# Reading the interface of a minibinder against a fungal chitin-binding protein

Our target is a chitin-binding type-4 domain-containing protein from Agaricomycetes, and our starting design is a 64-residue minibinder.

Target sequence: MFTKCFLITALAAIGASAHGVVTTPTPRGTGSTHKAACGAAVAKKLTDDLTGPIENSLAVVDSSTTDACNLLQCRGFTYADNKAKVQTYSVGDVVDFEIDLVAHHTGYANVSVIDLASNTAIERLFTWPVYADSTLGPSKWPKNDTEFSVTIPDVSSECATAGACAIQWFWYATENSQTYESCVDFVIG

Starting design: MKIVLPDGDSVELDPSDNASKSVPTSSGKKVRASIQKLFDDDDEDEYLILITDKNGEIYIVIVQ

Predicted structure:
């Protein structure tokens, strides 16, 4: 965990490496609202590789990228483009997650309910103090890095309307200073 | 909240304002900033802050 003021200058150089995305439940993706908000170049970068870090899009921010482009909310994908993917849950439902973890670079991760209006985690559903540990070979990878379940907490007052909340998988690959977000829209019903 | 950039410039952000937006730095430059509030393992506030400028310099800063 970094201090109160921490500065990372990242130039997208290289190659490769720590990549991941939620595959189950069905995650947010791009659409016309995303493209209008973020501009064609950013939207294309984020869509061409759904597993890539948010930082890959930053090199292509240009004058068509608007203030409606919020890269630190669900990778910049919007509820408006994803209304058909909204899951309906009840408090106490057990929801199975699958992550496509393409490469391992050590960091930390969590899964949270995000209040979309405030862009704030209001409940933490799962946490990994160490995630995608690059010192481990494949036979030692913890299963719950990529296959786990969360229990839907009582967020019925906050998440009663579709578009109010999403479940966000967040991973910061500390090893290479790369940020990943992937979201599942849901409503308590 | 004050974020100091590598060149010594700085930006003042209101952590209760969650919109992605252009803000001035202390030297008068414009950068884009966005904030997501998360919890850490201890339920203490953690802020993710993304700052980009028009030259392509980028920063993700974690504040606790």
């Amino acid at each position: 965990m970094f201090t109160k003021c921490f500065l990372i200058t990242a130039l997208a150089a290289i190659g490769a490496s720590a990549h991941g995305v939620v595959t189950t439940p069905t995650p947010r993706g791009t659409g016309s609202t995303h493209k209008a908000a973020c501009g064609a170049a950013v939207a294309k970068k984020l869509t061409d590789d759904l597993t890539g870090p948010i930082e890959n899009s930053l090199a292509v921010v240009d004058s068509s990228t608007t203030d409606a482009c919020n890269l630190l909310q669900c990778r910049g994908f919007t509820y408006a483009d994803n209304k058909a993917k909204v899951q309906t849950y009840s408090v106490g439902d057990v929801v199975d997650f699958e992550i496509d973890l393409v490469a391992h670079h050590t960091g930390y991760a969590n899964v949270s309910v995000i209040d979309l209006a405030s862009n704030t985690a209001i409940e933490r559903l799962f946490t990994w103090p160490v995630y995608a540990d690059s010192t481990l070979g494949p036979s030692k990878w913890p299963k719950n890095d990529t296959e786990f379940s969360v229990t839907i907490p009582d967020v019925s007052s906050e998440c009663a309307t579709a578009g109010a909340c999403a479940i966000q998988w967040f991973w910061y690959a500390t090893e290479n200073s790369q940020t990943y977000e992937s979201c599942v829209d849901f409503v308590i019903g | 909240m004050k974020i100091v950039l590598p060149d010594g410039d700085s930006v003042e952000l209101d952590p209760s304002d969650n919109a992605s937006k252009s803000v001035p730095t202390s030297s008068g430059k414009k950068v884009r900033a966005s904030i997501q509030k998360l919890f850490d393992d201890d339920d203490e506030d953690e802020y993710l802050i993304l700052i980009t400028d028009k030259n392509g310099e980028i920063y993700i800063v974690i504040v606790q």

The binder's fourth strand makes backbone hydrogen bonds with target Asn119, Ala121 and Arg124. Its fifth and sixth strands rest against target Leu58, Leu72, Phe170 and Tyr172. All structures and outcomes here come from prediction, with nothing measured at the bench.

Each mutant is built on the current lead and compared with it. Residues belong to the binder unless marked as the target's.

## The fourth strand and its surroundings

Problem: What happens when Lys37 goes to Pro and Thr52 to Lys?

Solution: Predicted affinity falls sharply, and the binder cannot be placed reliably. Lys37 had paired its backbone with target Asn119 and Ala121, while Thr52 touched target Leu58. Proline lacks a backbone NH and suits strands poorly, making it the likelier culprit, though neither mutation is isolated.

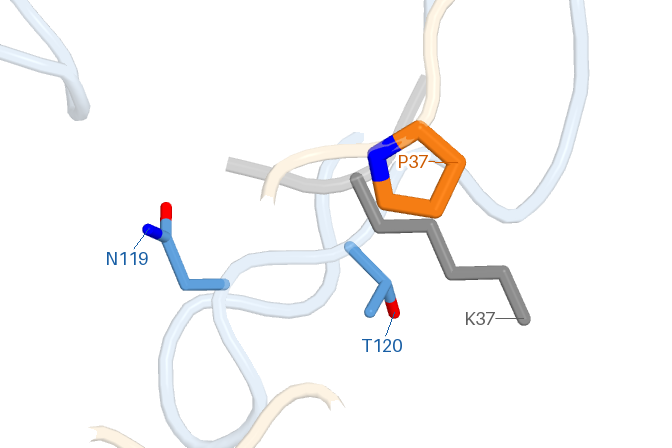
Lys37 to Pro near target Asn119 and Thr120, with the old side chain gray, the new one orange and target residues blue. In every panel, a dashed line is a polar contact in that particular model; only those that persist from model to model count as bonds in the text.

Problem: How does a mutant with Ser20 to Ala, Ser34 to Thr and Asp41 to Glu fare?

Solution: The set is predicted to be helpful and becomes the current lead. Position 20 trades target Cys69 and Asn70 for Asp67, and position 34 stays peripheral. Unlike the marginal Asp41, Glu41 makes a backbone hydrogen bond with target Arg124 and touches target Pro129. The credit cannot be divided.

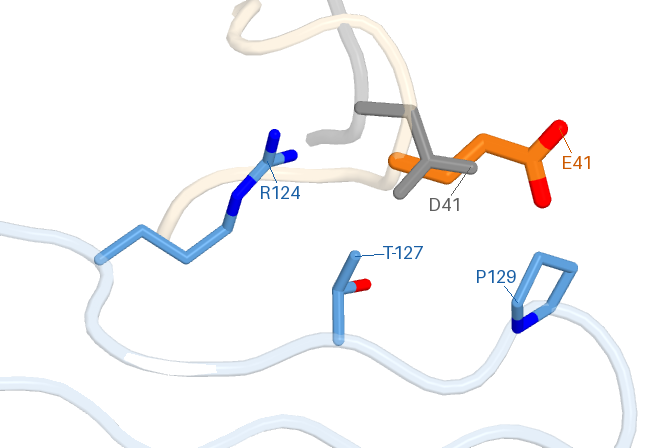
Asp41 to Glu beside target Arg124, Thr127 and Pro129.

Problem: What does Arg32 to Phe do on the fourth strand?

Solution: Predicted affinity falls. A salt bridge with target Asp67 gives way to contact with target Val61 and Thr65. The binder shifts, and Asp40 and Glu41 lose their bonds to target Arg124, although Phe39 gains one. The charge pair may help position the strand.

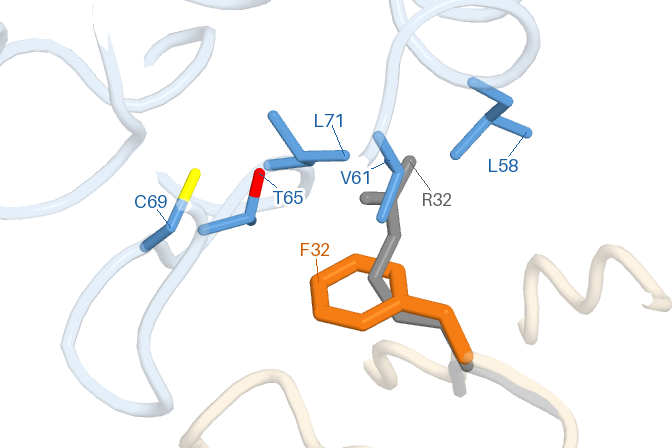
Arg32 to Phe near target Val61 and Thr65, with the old binder overlaid on the new pose.

Problem: What about Gln36 to Leu, midway along that strand?

Solution: This is predicted to be very harmful, leaving no dependable model of the complex. Gln36 had hydrogen-bonded to target Asn119, Gln168 and the backbone of Leu72. Leucine is similar in size, but its side chain cannot form such bonds.

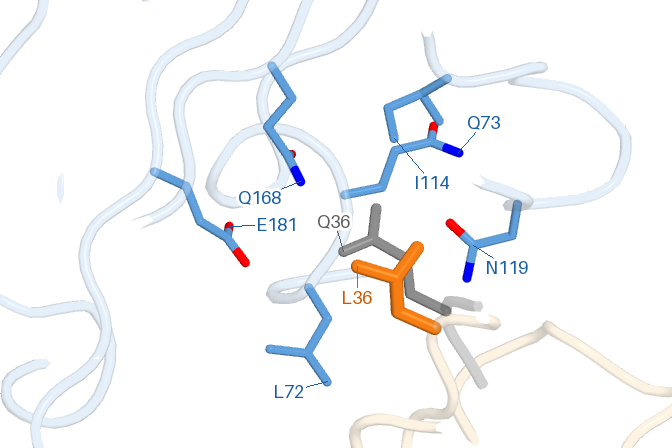
Gln36 to Leu among target Leu72, Asn119 and Gln168.

Problem: Where do Leu38 to Gln, Glu41 to Leu and Asp42 to Ala take us?

Solution: Predicted affinity drops. Gln38 keeps contact with target Phe170 and adds a hydrogen bond to target Asn110. Leu41 loses the bond to target Arg124, and Ala42 loses a faint contact there. That lost bond, or a polar group beside an aromatic ring, could be responsible.

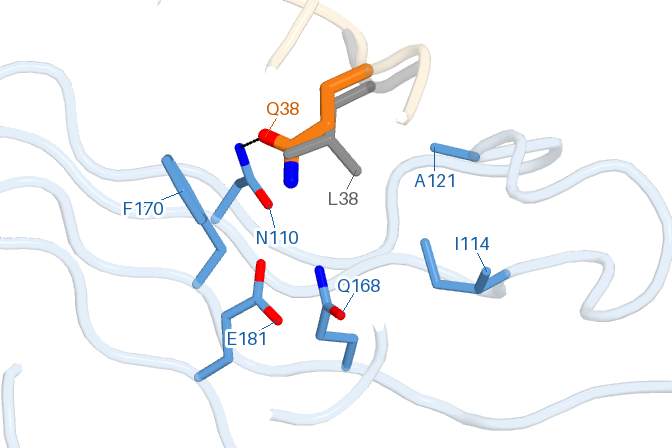
Leu38 to Gln near target Asn110 and Phe170.

Problem: What follows from Ala20 to Arg, Glu46 to Trp and Ile60 to Tyr?

Solution: Predicted affinity plunges, and the binding mode becomes uncertain. Ala20 had touched target Asp67, Glu46 had hydrogen-bonded to target Tyr108, and Ile60 had rested on target Glu55 and Leu58. Every replacement is larger, so crowding is plausible, but we cannot say where.

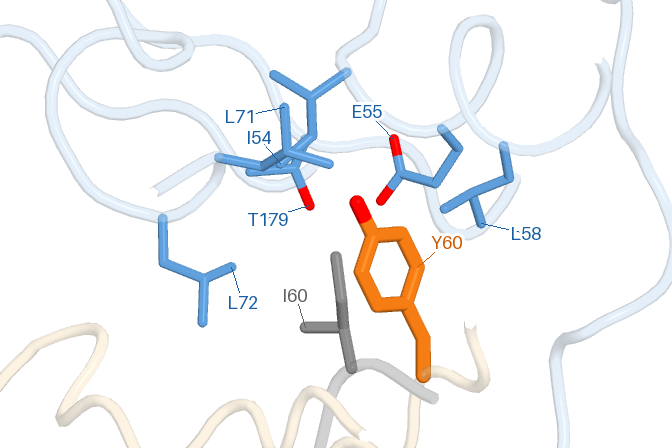
Ile60 to Tyr near target Glu55, Leu58 and Leu72.

Problem: How does Gln36 to Lys compare with the current lead?

Solution: It is predicted to be severely harmful, with no trustworthy placement. Lysine can donate hydrogen bonds but cannot accept them, and it adds charge. Together with the leucine result, this suggests that target Leu72, Asn119 and Gln168 favor glutamine's neutral amide.

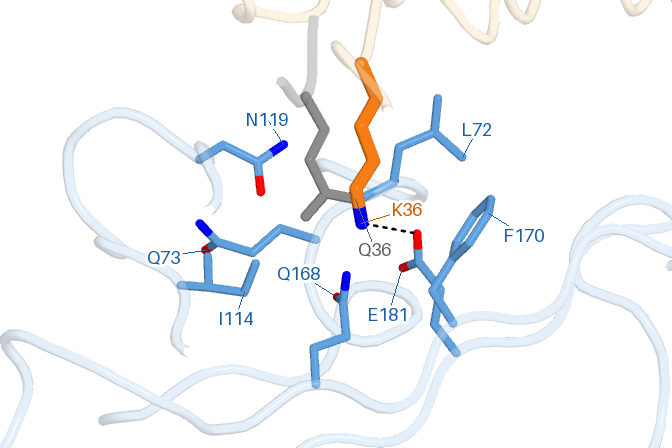
Gln36 to Lys among target Leu72, Asn119 and Gln168.

## The loop at position 18 and the sheet face

Problem: What is the effect of Asn18 to Thr?

Solution: Predicted affinity rises, and this mutant becomes the current lead. Asn18 had bonded to the backbone of target Ala117 and Ser118, while Thr18 keeps only the Ser118 bond. The contacts do not explain the gain, though a compact, branched side chain might steady the loop.

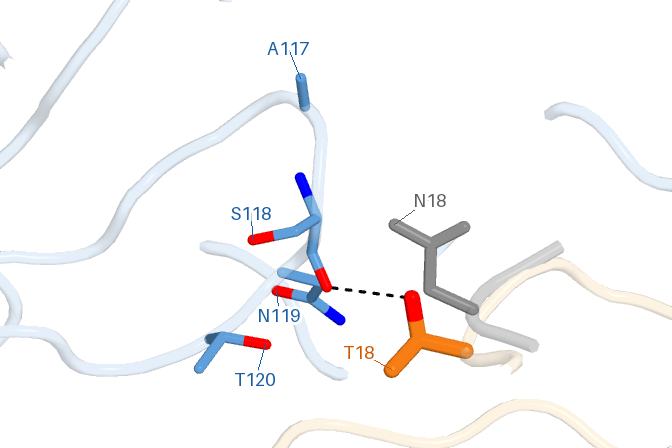
Asn18 to Thr beside target Ala117 and Ser118.

Problem: What do Ala19 to Ser, Leu38 to Ile and Ile62 to Phe do together?

Solution: The combination is predicted to be harmful. Position 19 stays off the target, and position 38 keeps target Phe170. Phe62 reaches beyond target Tyr172 to Tyr108 and Phe170, but the binder moves, and Phe39 and Asp40 lose contacts along the target's edge. The added aromatic contact may come at that edge's expense.

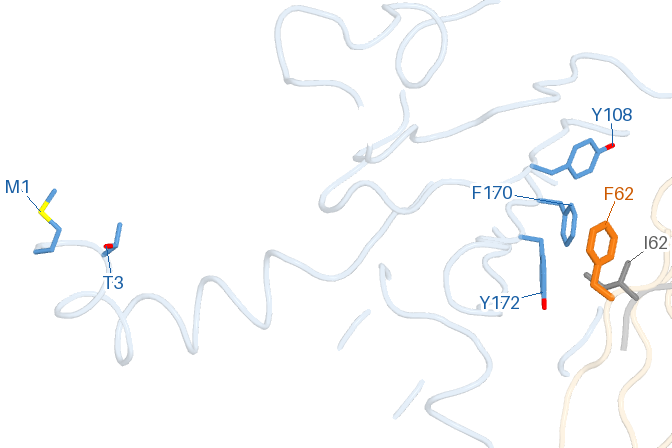
Ile62 to Phe near target Tyr108, Phe170 and Tyr172.

Problem: What happens with Ile35 to Met and Thr52 to Lys?

Solution: Predicted affinity rises substantially, and both mutations enter the current lead. Met35 keeps the backbone bond to target Asn119. Lys52 only grazes target Val61, where Thr52 by now had no lasting contact. These contacts leave the gain unexplained, but Lys52's presence here points further toward Pro37 as the first mutant's trouble.

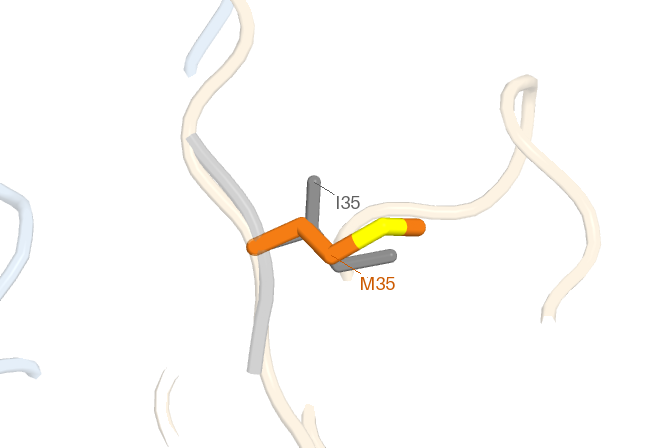
Ile35 to Met, with no target residue close enough to be drawn.

Problem: How does Arg32 to Phe behave in this background?

Solution: Again it is predicted to be harmful. Phe32 touches target Asp67 but cannot form arginine's salt bridge, and Ala20 loses that target residue. A new hydrogen bond from Lys52 to the backbone of target Thr65 apparently fails to compensate.

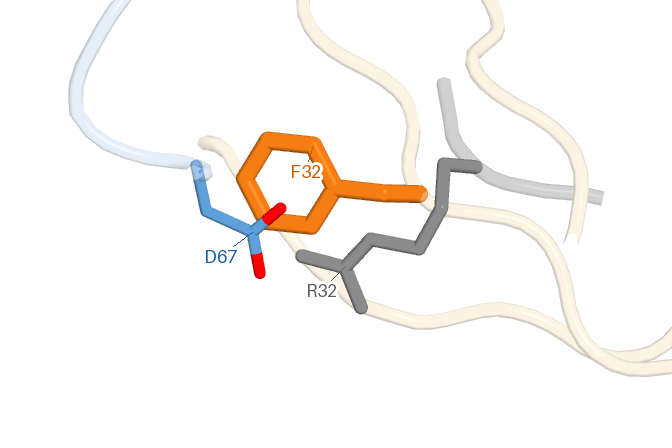
Arg32 to Phe beside target Asp67.

## The flanking loops

Problem: What does Ala19 to Ser do alone?

Solution: It is predicted to be harmless, with no clear gain, so the current lead stands. Neither side chain engages the target consistently, which probably leaves the added hydroxyl little to do.

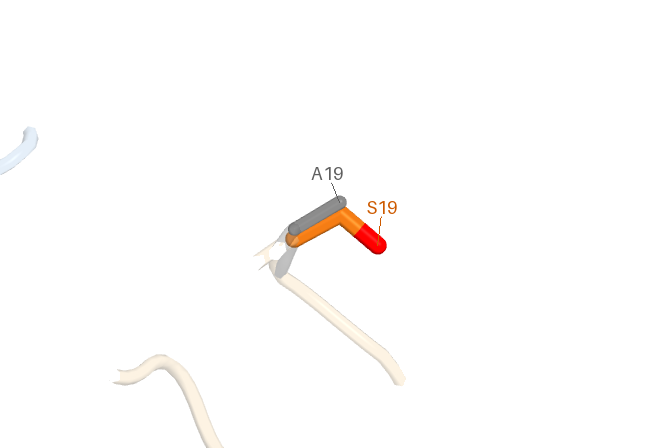
Ala19 to Ser, with no target residue near enough to show.

Problem: And Glu41 to Gln, just past the fourth strand?

Solution: Predicted affinity holds about steady, and Glu41 stays. Gln41 retains the backbone bond with target Arg124 and touches target Pro129. The negative charge therefore seems dispensable.

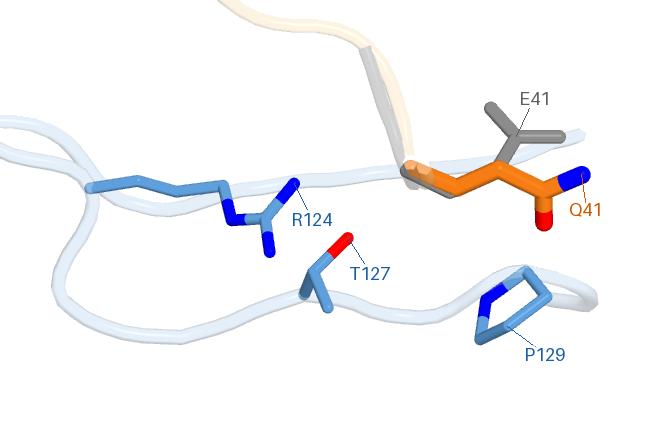
Glu41 to Gln near target Arg124 and Pro129.

## The fourth and sixth strands

Problem: What comes of pairing Arg32 to Phe with Ile62 to Phe?

Solution: Predicted affinity falls steeply. Phe32 exchanges the salt bridge for contact with target Leu58, Val61 and Thr65, while Phe62 stays on target Tyr172. The binder is displaced, and Phe39 and Asp40 lose backbone bonds with target Asn110 and Arg124, respectively.

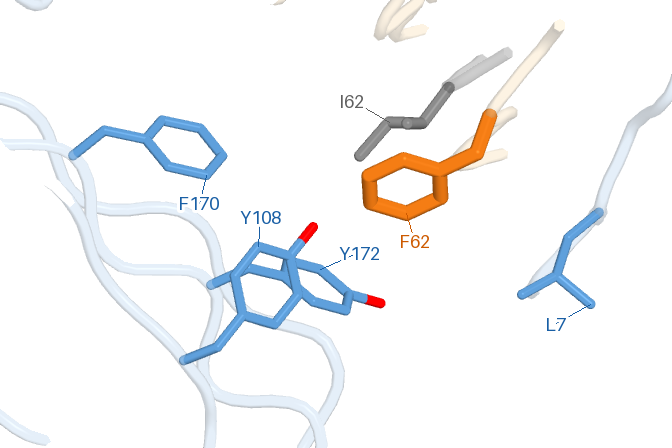
Ile62 to Phe beside target Tyr108, Phe170 and Tyr172.

Problem: What about Gln36 to Leu, Lys37 to Arg and Ile60 to Arg?

Solution: This mutant is predicted to be very harmful, and no credible pose emerges. Leu36 removes the amide network and was damaging alone. Arg60 brings charge where isoleucine met target Leu58 and Leu72, which may add to the damage. Arg37 could in principle keep lysine's backbone pairing, but its effect is hidden.

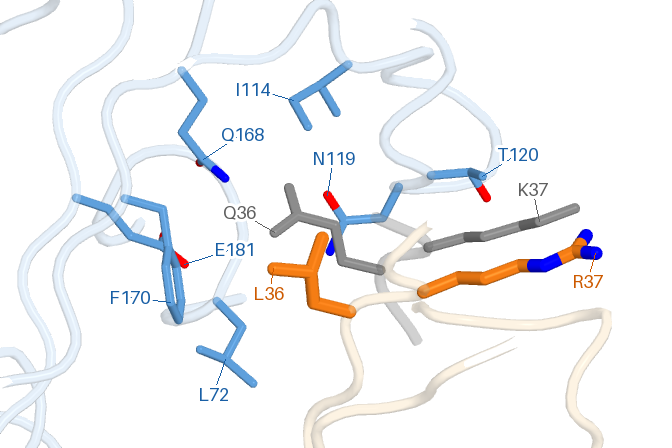
Gln36 to Leu and Lys37 to Arg near target Leu72, Asn119, Thr120 and Gln168.

Problem: How do Leu13 to Val, Asp42 to Asn and Ile62 to Phe fare?

Solution: Predicted affinity takes a large fall. Position 13 remains away from the target, position 42 still skims target Arg124, and position 62 still meets target Tyr172. The contacts offer no explanation.

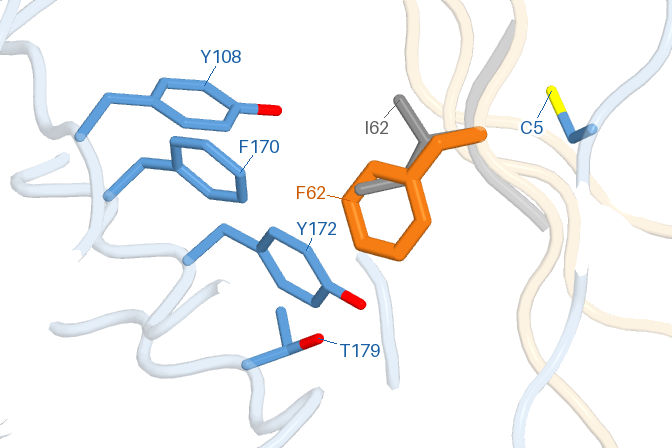
Ile62 to Phe near target Tyr108, Phe170 and Tyr172.

Problem: What does Ile62 to Phe do by itself?

Solution: It is predicted to be harmful. The ring adds target Tyr108 and Phe170 to its Tyr172 contact, and Glu46 gains a salt bridge with target Arg124. However, Phe39 loses target Asn110 and Ile122, and Ala20 loses target Asp67. The extra bulk may disturb the fit elsewhere.

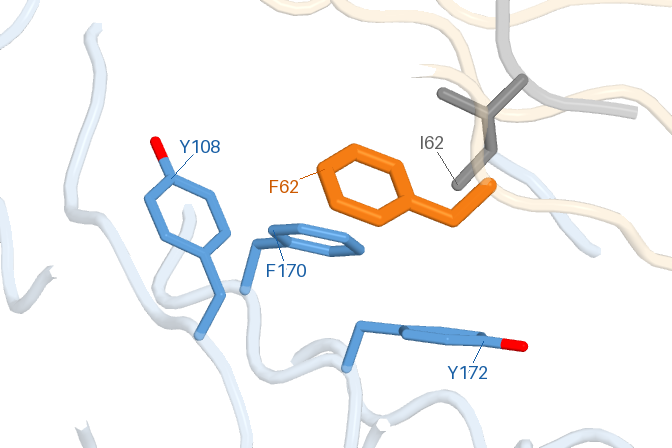
Ile62 to Phe among target Tyr108, Phe170 and Tyr172.

Problem: What if Leu38 to Ile accompanies Ile62 to Phe?

Solution: Predicted affinity falls heavily. Ile38 still touches target Phe170, Phe62 meets the same aromatic cluster, and Phe39 and Ala20 lose the same contacts. The drop exceeds that of Phe62 alone, suggesting that isoleucine's branching fits less well at position 38, at least in this combination.

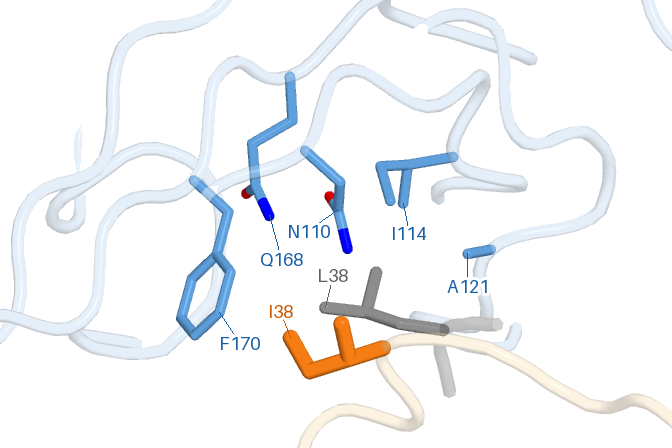
Leu38 to Ile near target Asn110, Ala121 and Phe170.

## What this target wants

The best design carries Asn18 to Thr, Ser20 to Ala, Ser34 to Thr, Ile35 to Met, Asp41 to Glu and Thr52 to Lys. It has a confidently modelled interface and much higher predicted affinity than the start.

Final design: MKIVLPDGDSVELDPSDTAAKSVPTSSGKKVRATMQKLFDEDDEDEYLILIKDKNGEIYIVIVQ

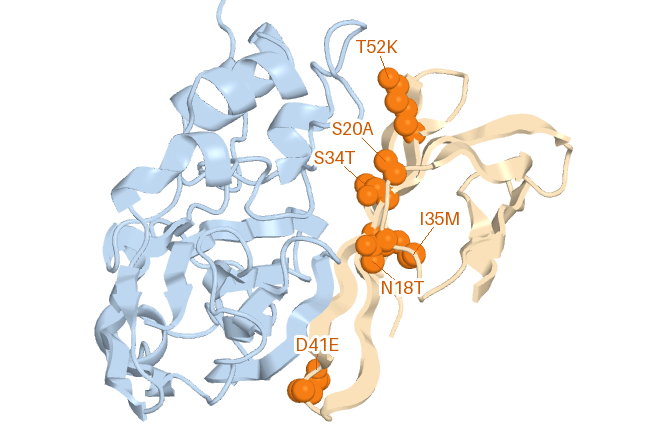
The final complex, with the target pale blue, the binder pale orange and side chains that differ from the start as orange spheres.

The predictions favor a regular strand whose backbone, from position 35 into the loop at 41, bonds with target Asn119, Ala121, Asn110 and Arg124. They favor glutamine's amide at 36, arginine facing target Asp67 at 32, and threonine over asparagine at 18. Met35 and Lys52 are favored as a pair. Position 19 accepts Ala or Ser, and position 41 accepts Glu or Gln.

On the sheet face, the best model keeps aliphatic side chains: Leu38 and Leu48 against target Phe170, Leu50, Ile58 and Ile60 around target Leu58 and Leu72, and Ile62 against target Tyr172. Glu46 adds a hydrogen bond to target Tyr108. Several of these were never varied alone.

The predictions argue against Leu or Lys at 36 and Phe at 32 or 62. On weaker evidence from combined mutations, they also discourage proline at 37, replacing Leu38, and bulky or charged residues at 60.